# Mutations in a nanobody against a bacterial DUF1488 protein

A phenylalanine in a loop was the most distinctive residue of the site on the target, a bacterial DUF1488 domain-containing protein. The site also included a helix bearing a glycine and two arginines. The binder was a 126-residue nanobody. All structures and binding changes came from a model's predictions for each variant, and none was measured.

Target sequence: MDNVLAAPRLTNAGILFSVTVEFQQYQCLVPASTLSDLSHSKDPKLDLLDTYRAFQTKIEGVARRLIGAGIIGKPLVIGSGYFQ

Starting nanobody: EVQLVESGGGLVQPGGSLRLSCAASGRTSSINQMAWYRQAPGKGRELVAGITKSGRLYYADSVKGRFTISRDNAKNTLYLQMNSLRPEDTAVYYCAAGIQEPAGGGLLYYVYKEYWGQGTLVTVSS

Backbone model:
């Protein structure tokens, strides 16, 4: 799937990104706290965009699972709890 | 692994019709959705029409009312009937199949993979 429609971008709440499921686009947000938890880092200088890209497949895969289960939001917030 | 082979492209006059076919083989029972994309010279690839496993349909606004996507499950073949063709429909048309699979040890997330055909050229010109 081409990702030209919406590139991930840094916001004050975390990384905003989108996934397409069954030809529909869903906006998602992964908070900075989720990225810190995934990387096991408490570094306040953590590069959130680089961290997102390092875990991108897993983050987007969790988003797809939640959307497939009917969990929605605008944006859909991907908290740490969905990773364990 | 899924293999996709498109056919049916060619040269057609404006107002004419073509029917594209896409024969799928391999893990076809795992396909969650299929679609036609197109790429005109110098432009990005765009979604033209899609159909999900359950039969839900999508059409780009530029082709609504002129193109019809359909599928023959017994033949594992996707079709695109293109009517009222216009010069701006000129492009290489690609068939794509999407598969969503659980990943991680405990099915913690789903991975989406797409498989693509080689493309078939459609030229609409007088």
């Amino acid at each position: 799937m081409d990702n030209v429609l919406a590139a991930p971008r840094l916001t004050n709440a975390g990384i905003l990104f989108s996934v397409t499921v069954e030809f529909q686009q869903y906006q998602c947000l992964v908070p900075a706290s989720t990225l810190s938890d995934l990387s096991h880092s408490k570094d306040p200088k953590l590069d959130l965009l680089d961290t997102y890209r390092a875990f991108q497949t897993k983050i987007e895969g969790v988003a797809r699972r939640l959307i497939g289960a009917g969990i929605i939001g605008k944006p859909l917030v991907i908290g740490s709890g969905y990773f364990q | 692994e899924v293999q996709l082979v498109e056919s049916g492209g060619g040269l057609v006059q404006p107002g004419g019709s073509l029917r594209l076919s896409c024969a799928a083989s391999g893990r076809t029972s795992s396909i969650n959705q299929m679609a036609w994309y197109r790429q005109a010279p110098g432009k990005g690839r765009e979604l033209v029409a899609g159909i999900t496993k359950s039969g839900r349909l999508y059409y780009a606004d530029s082709v609504k009312g002129r193109f019809t996507i359909s599928r023959d499950n017994a033949k594992n073949t996707l079709y695109l009937q293109m009517n009222s063709l216009r010069p701006e429909d000129t492009a290489v048309y690609y068939c794509a199949a999407g598969i969503q699979e659980p990943a991680g040890g405990g099915l913690l997330y789903y991975v989406y993979k797409e498989y693509w055909g080689q493309g078939t050229l459609v030229t609409v010109s007088s």

Numbering runs sequentially along each chain, and residues belong to the binder unless marked as the target's. In the starting design, target F23 was surrounded by Q33 and A35 of CDR1, framework L47, and T52 and Y58 of CDR2. CDR3 met the target helix through L108, Y109, Y110 and Y112, and reached target M1 through Y112 and E114.

Trial 1. The predicted interface for Q33->M was likely worse than that of the running best, here the starting design. Q33 had rested against target F23, whereas the methionine variant could not be placed reliably. Methionine often suits an aromatic neighbour, so the loss suggested that the shape or polar amide of glutamine mattered more than added hydrophobicity.

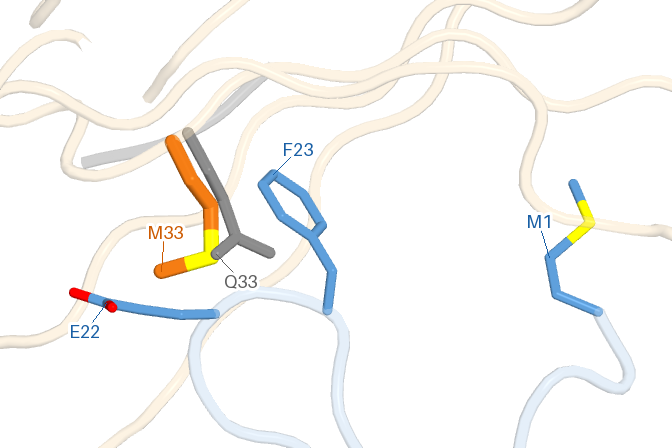
Q33->M beside target M1, E22 and F23, with the old side chain in gray, the new one in orange and target residues in blue. Dashes in these pictures mark polar contacts in a single prediction; only those that persist from model to model count as bonds in the text.

Trial 2. Y110->Q weakened predicted affinity and was not kept. In CDR3, Y110 had formed a backbone-to-backbone hydrogen bond with target G61 and lain against target R64 and R65. With glutamine, the binding mode was uncertain. Glutamine retains the same backbone groups, so the likelier cost was the loss of nonpolar surface against the long arginine side chains.

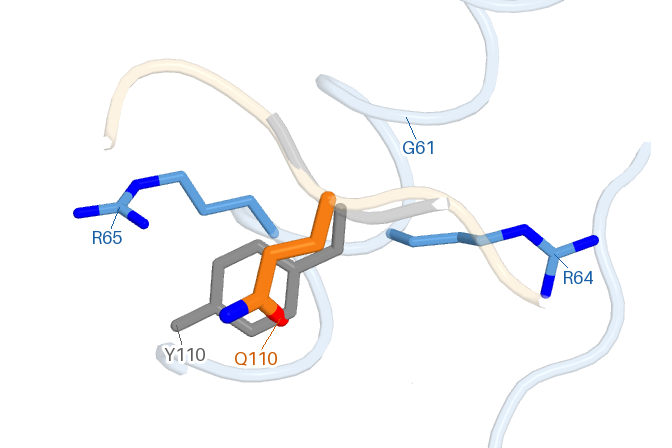
Y110->Q with target G61, R64 and R65.

Trial 3. The L107->G variant was compared with the running best, and its predicted binding was judged better. This CDR3 position only grazed target R65 before and after the mutation, while E114 lost its contact with target M1. The contacts did not explain the gain, although glycine may have let the loop bend more favourably. G107 was carried forward.

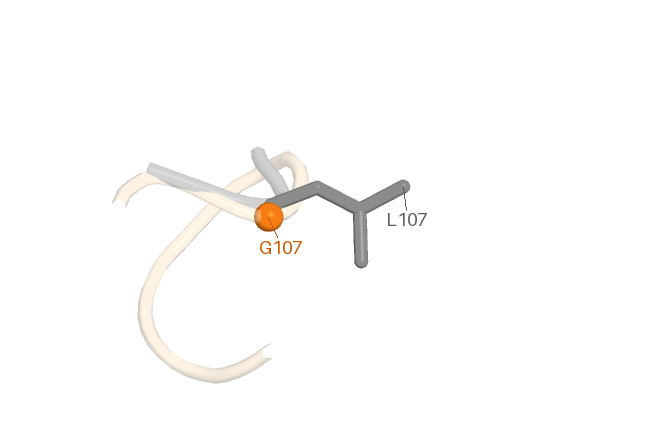
L107->G, with no target residue close enough to be drawn.

Trial 4. With Q33->L + G50->A applied, binding was expected to weaken greatly. Q33 had contacted target F23, and G50 of CDR2 had lain just within reach of it. The variant had no dependable placement and was dropped. Loss of the amide or crowding by the new methyl group could each have been responsible.

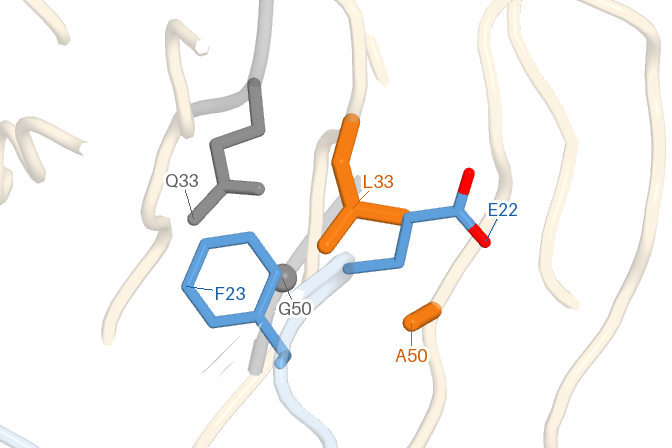
Q33->L + G50->A near target E22 and F23.

Trial 5. The modelled interface for G50->F was far worse than that of the running best. The marginal contact of G50 with target F23 gave way to an unresolved complex. This single mutation suggested that glycine contributed by leaving room, and that a large ring there obstructed the approach of the target phenylalanine.

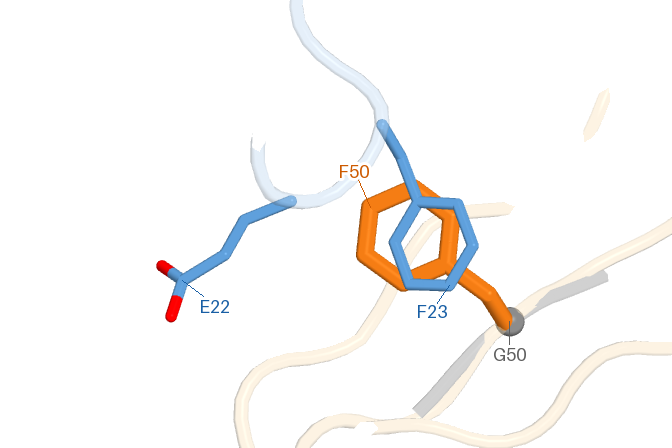
G50->F laid onto the earlier design's pose, with target E22 and F23.

Trial 6. Y58->K + Y110->L improved predicted affinity, and both mutations entered the running best. Binder K58 lay against target F23 as the tyrosine had, presumably through its methylene chain. L110 kept the backbone hydrogen bond with target G61 and the packing against target R64 and R65, although Q100 ceased to pack against target R64. Unlike glutamine in trial 2, leucine offered a wholly nonpolar side chain to the arginine stems. This trial could not assign the gain to either mutation.

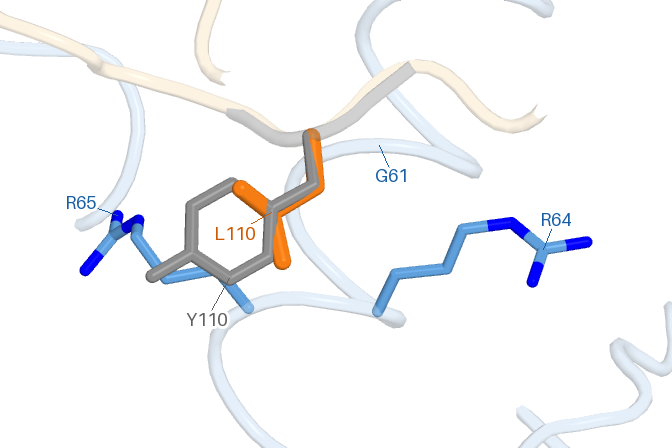
Y110->L with target G61, R64 and R65.

Trial 7. The A35->L + Y109->N variant was predicted to bind far worse than the running best. A35 had touched target F23, and Y109 had covered target T57, K58, G61 and V62. No convincing complex remained. Leucine may have crowded the phenylalanine, or asparagine may have been too small and polar to cover the helix, where target G61 leaves room for a flat ring.

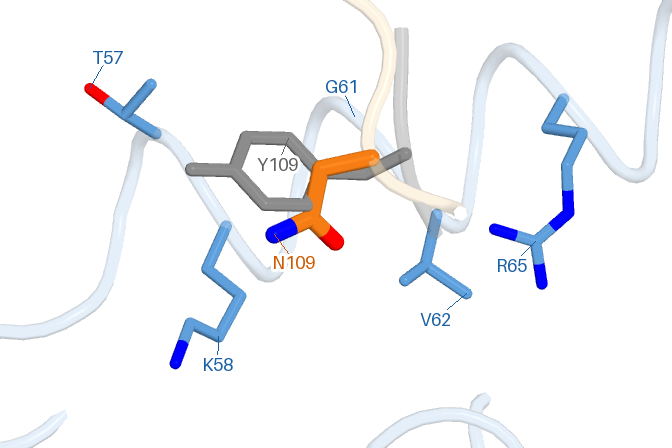
Y109->N with target T57, K58, G61, V62 and R65.

Trial 8. With K58->Y + E101->Y applied, binding was expected to remain about the same, and the running best was retained. The restored tyrosine contacted target F23 as the lysine had. Position 101 in CDR3 made no consistent target contact with either side chain. Position 58 thus appeared to accept both residues, which pointed to L110 as the source of the gain in trial 6, provided E101->Y had no offsetting effect.

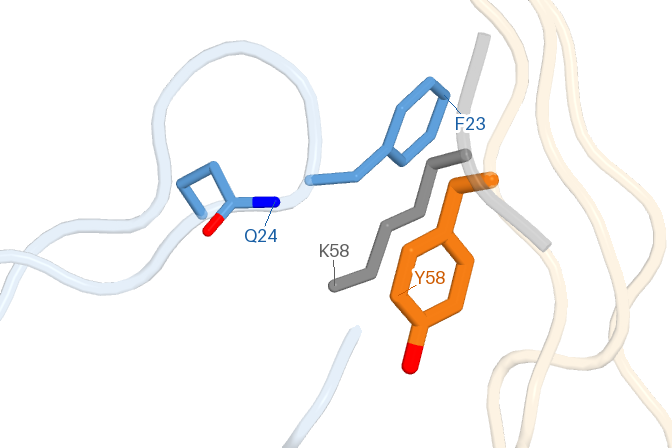
K58->Y beside target F23 and Q24.

Trial 9. The computed interface for L108->G + L110->P was far worse than that of the running best. L108 had hydrogen-bonded through its backbone to target R65 and leaned on target F83, while L110 had held the backbone bond to target G61. The variant's position on the target was uncertain. Proline lacks an amide hydrogen and constrains the backbone, and glycine removes the side chain, so either could have disrupted this stretch.

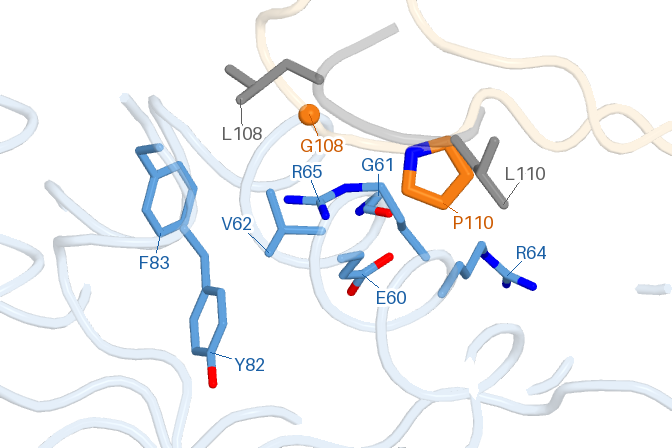
L108->G + L110->P laid onto the earlier design's pose, with target E60, G61, V62, R64, R65, Y82 and F83.

Trial 10. R56->H + G107->A sharply weakened predicted affinity and was discarded. In the running best, R56 of CDR2 formed a salt bridge with target E22, and G107 lightly brushed target R65. The variant gave no trustworthy arrangement. Histidine, shorter and mostly neutral, would be a poor substitute in that bridge, but alanine may also have removed useful backbone freedom at position 107.

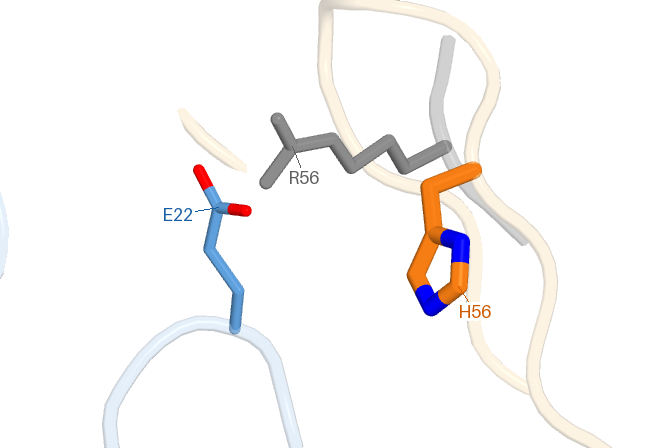
R56->H with target E22.

Trial 11. The Y109->E + Y112->E variant was set against the running best, and its modelled binding was judged far worse. Y109 had spread over the helix around target G61, and Y112 had lain along target R64. Afterwards, no binding mode was well supported. Although the helix carried positive side chains, two negative charges apparently could not replace the packing of the two rings.

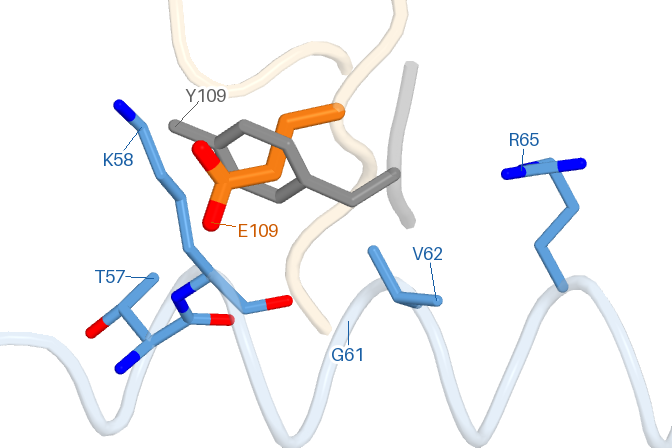
Y109->E laid onto the earlier design's pose, with target T57, K58, G61, V62 and R65.

Trial 12. With L108->G + L110->F applied, contact with the target was predicted to weaken greatly. The two leucines had together engaged target G61, R64, R65 and F83, but their replacements could not be located with confidence. An aromatic residue had been accommodated at position 110 in the starting design, so suspicion fell more on L108->G, shared with trial 9, although it was not tested alone.

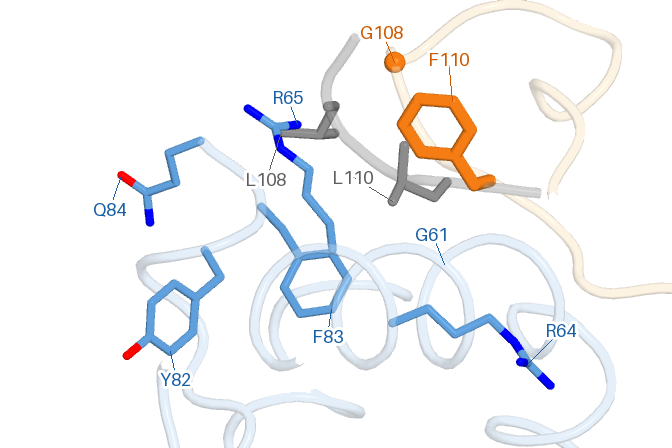
L108->G + L110->F with target G61, R64, R65, Y82, F83 and Q84.

Trial 13. The predicted interface for Q33->I + G50->L was far poorer than that of the running best. Both original residues had bordered target F23, and the variant found no settled position. As in trials 4 and 5, a side chain at position 50 accompanied a large loss. This was consistent with crowding, though the branched isoleucine may have contributed.

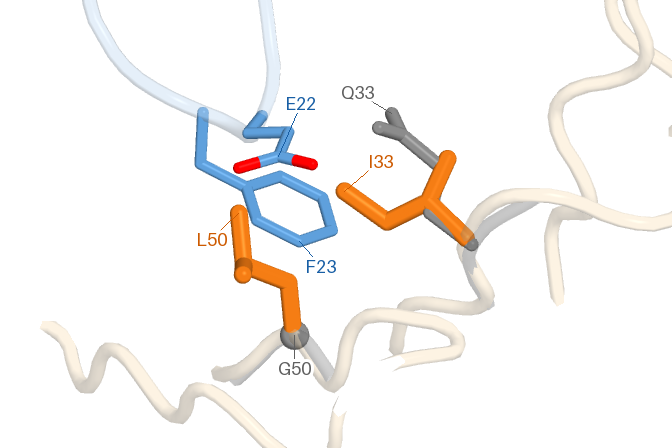
Q33->I + G50->L laid onto the earlier design's pose, with target E22 and F23.

Trial 14. Y112->W greatly weakened computed affinity, leaving the running best unchanged. The tyrosine had rested on target R64, while the tryptophan variant yielded no reliable complex. Tryptophan usually pairs well with arginine, and the contacts did not explain the loss. The larger ring may have fitted poorly into CDR3 as the loop then stood.

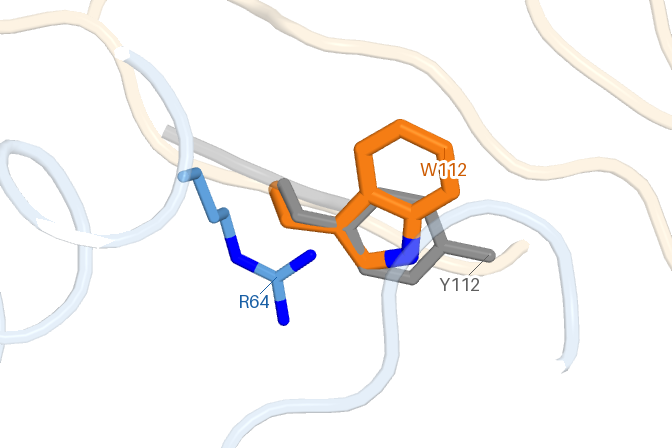
Y112->W laid onto the earlier design's pose, with target R64.

Trial 15. The T52->D + L108->I variant was predicted to bind far worse than the running best. T52 had contacted target E22 and F23, and L108 had engaged target R65 and F83. The new contacts could not be established. Aspartate may have been repelled by target E22, and isoleucine, which branches next to the backbone, may have disturbed the hydrogen bond to target R65.

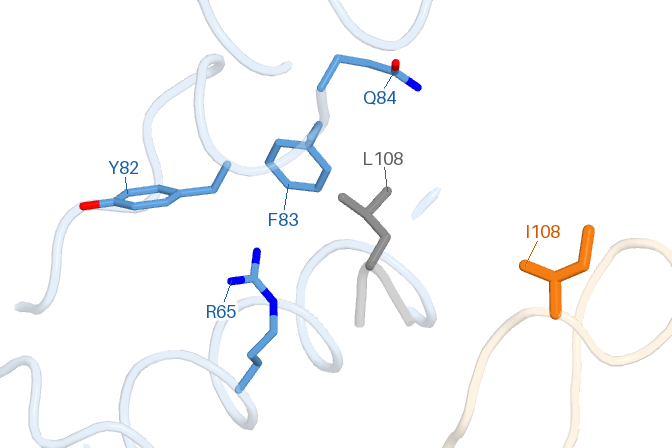
L108->I laid onto the earlier design's pose, with target R65, Y82, F83 and Q84.

Trial 16. With Q33->H + L108->D applied, binding was expected to weaken severely. Q33 and L108 had lain against target F23 and F83 respectively, and the variant lacked a clear placement. Aspartate is a poor partner for a phenyl ring, even with target R65 nearby, and histidine is more rigid than glutamine. Their effects could not be separated.

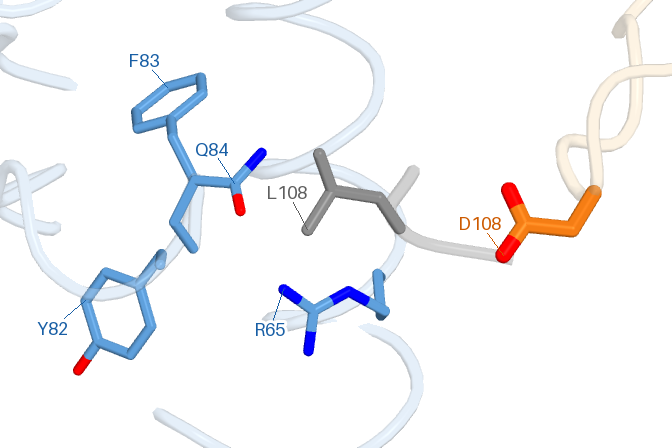
L108->D laid onto the earlier design's pose, with target R65, Y82, F83 and Q84.

Trial 17. The modelled interface for G107->L + E114->D was far worse than that of the running best. G107 had scarcely reached target R65 and E114 had no stable target contact, yet the variant's binding mode became uncertain. Restoring leucine reversed the favourable mutation of trial 3, which fitted a role for glycine in loop shape. An effect of the shorter acid at position 114 was not excluded.

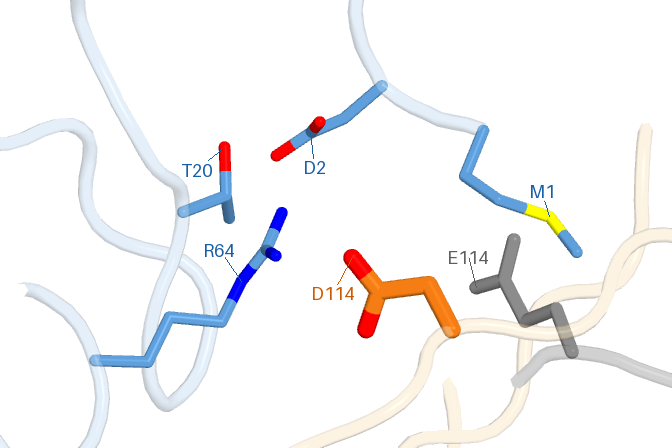
E114->D with target M1, D2, T20 and R64.

Trial 18. Q33->N + L108->G lowered predicted affinity by a large margin and was not kept. The original residues had touched target F23 and F83, whereas the variant could not be positioned with any assurance. Asparagine retained the amide with a shorter reach, and glycine removed the leucine side chain, so packing may have suffered on both sides of the site.

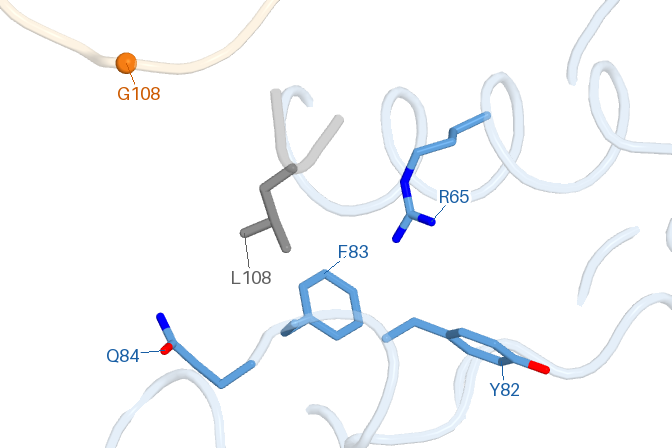
L108->G laid onto the earlier design's pose, with target R65, Y82, F83 and Q84.

Trial 19. The Q100->D + Y112->W variant was compared with the running best, and its predicted binding was judged better. In CDR3, a hydrogen bond from Q100 to target R64 became a salt bridge from D100, and W112 took over the tyrosine's packing against the same arginine. Because Y112->W alone had fared far worse in trial 14, the difference between those two variants lay in D100. The salt bridge may have held target R64 in a position that suited the larger ring. Both mutations were kept, though whether tryptophan surpassed tyrosine alongside D100 remained untested.

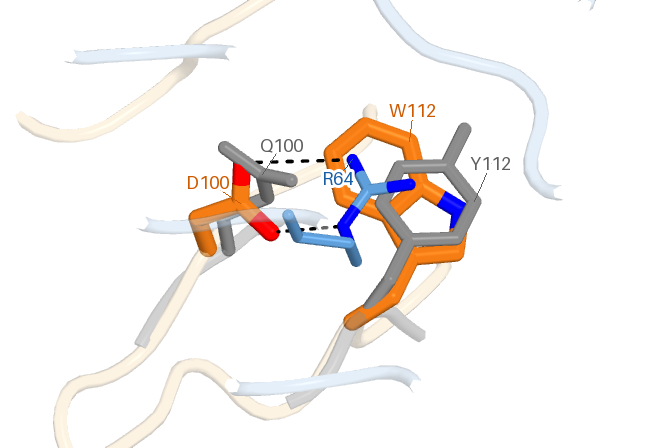
Q100->D + Y112->W with target R64.

The best design overall came from trial 19 and carried Y58->K + Q100->D + L107->G + Y110->L + Y112->W. Its predicted binding was far better than that of the starting design, and its interface was modelled with moderate confidence.

Final nanobody: EVQLVESGGGLVQPGGSLRLSCAASGRTSSINQMAWYRQAPGKGRELVAGITKSGRLKYADSVKGRFTISRDNAKNTLYLQMNSLRPEDTAVYYCAAGIDEPAGGGGLYLVWKEYWGQGTLVTVSS

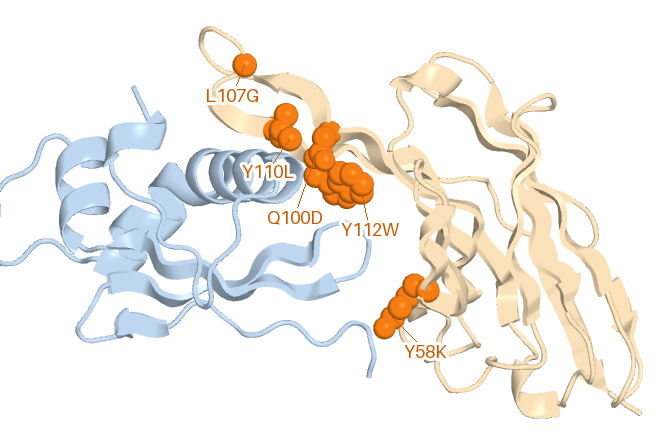
The whole final complex, with the target in pale blue, the binder in pale orange and side chains that differ from the start as orange spheres.

The predictions favoured a binder that both enclosed target F23 and covered the target helix. Around the phenylalanine, they favoured glutamine at 33, alanine at 35, glycine at 50 and threonine at 52, with either lysine or tyrosine at 58. L47 also lined this pocket but was never varied. Neither was framework D61, which lay near the like charge of target D2 in the final design.

Along the helix, they favoured glycine at 107, leucine at 108 against target F83, and tyrosine at 109 over target G61. Position 110 was best served by leucine, a nonpolar side chain against the arginines, with the backbone hydrogen bonds from 108 and 110 intact. Target R64 was best met by an aspartate at 100 together with an aromatic ring at 112.

The clearest things to avoid, each shown by a single mutation, were a bulky ring at 50, methionine at 33, glutamine at 110, and tryptophan at 112 without D100. Paired mutations argued less directly against enlarging A35, placing an acid beside target E22, replacing R56 or L108, putting proline at 110, and exchanging the CDR3 rings at 109 and 112 for small polar or acidic side chains.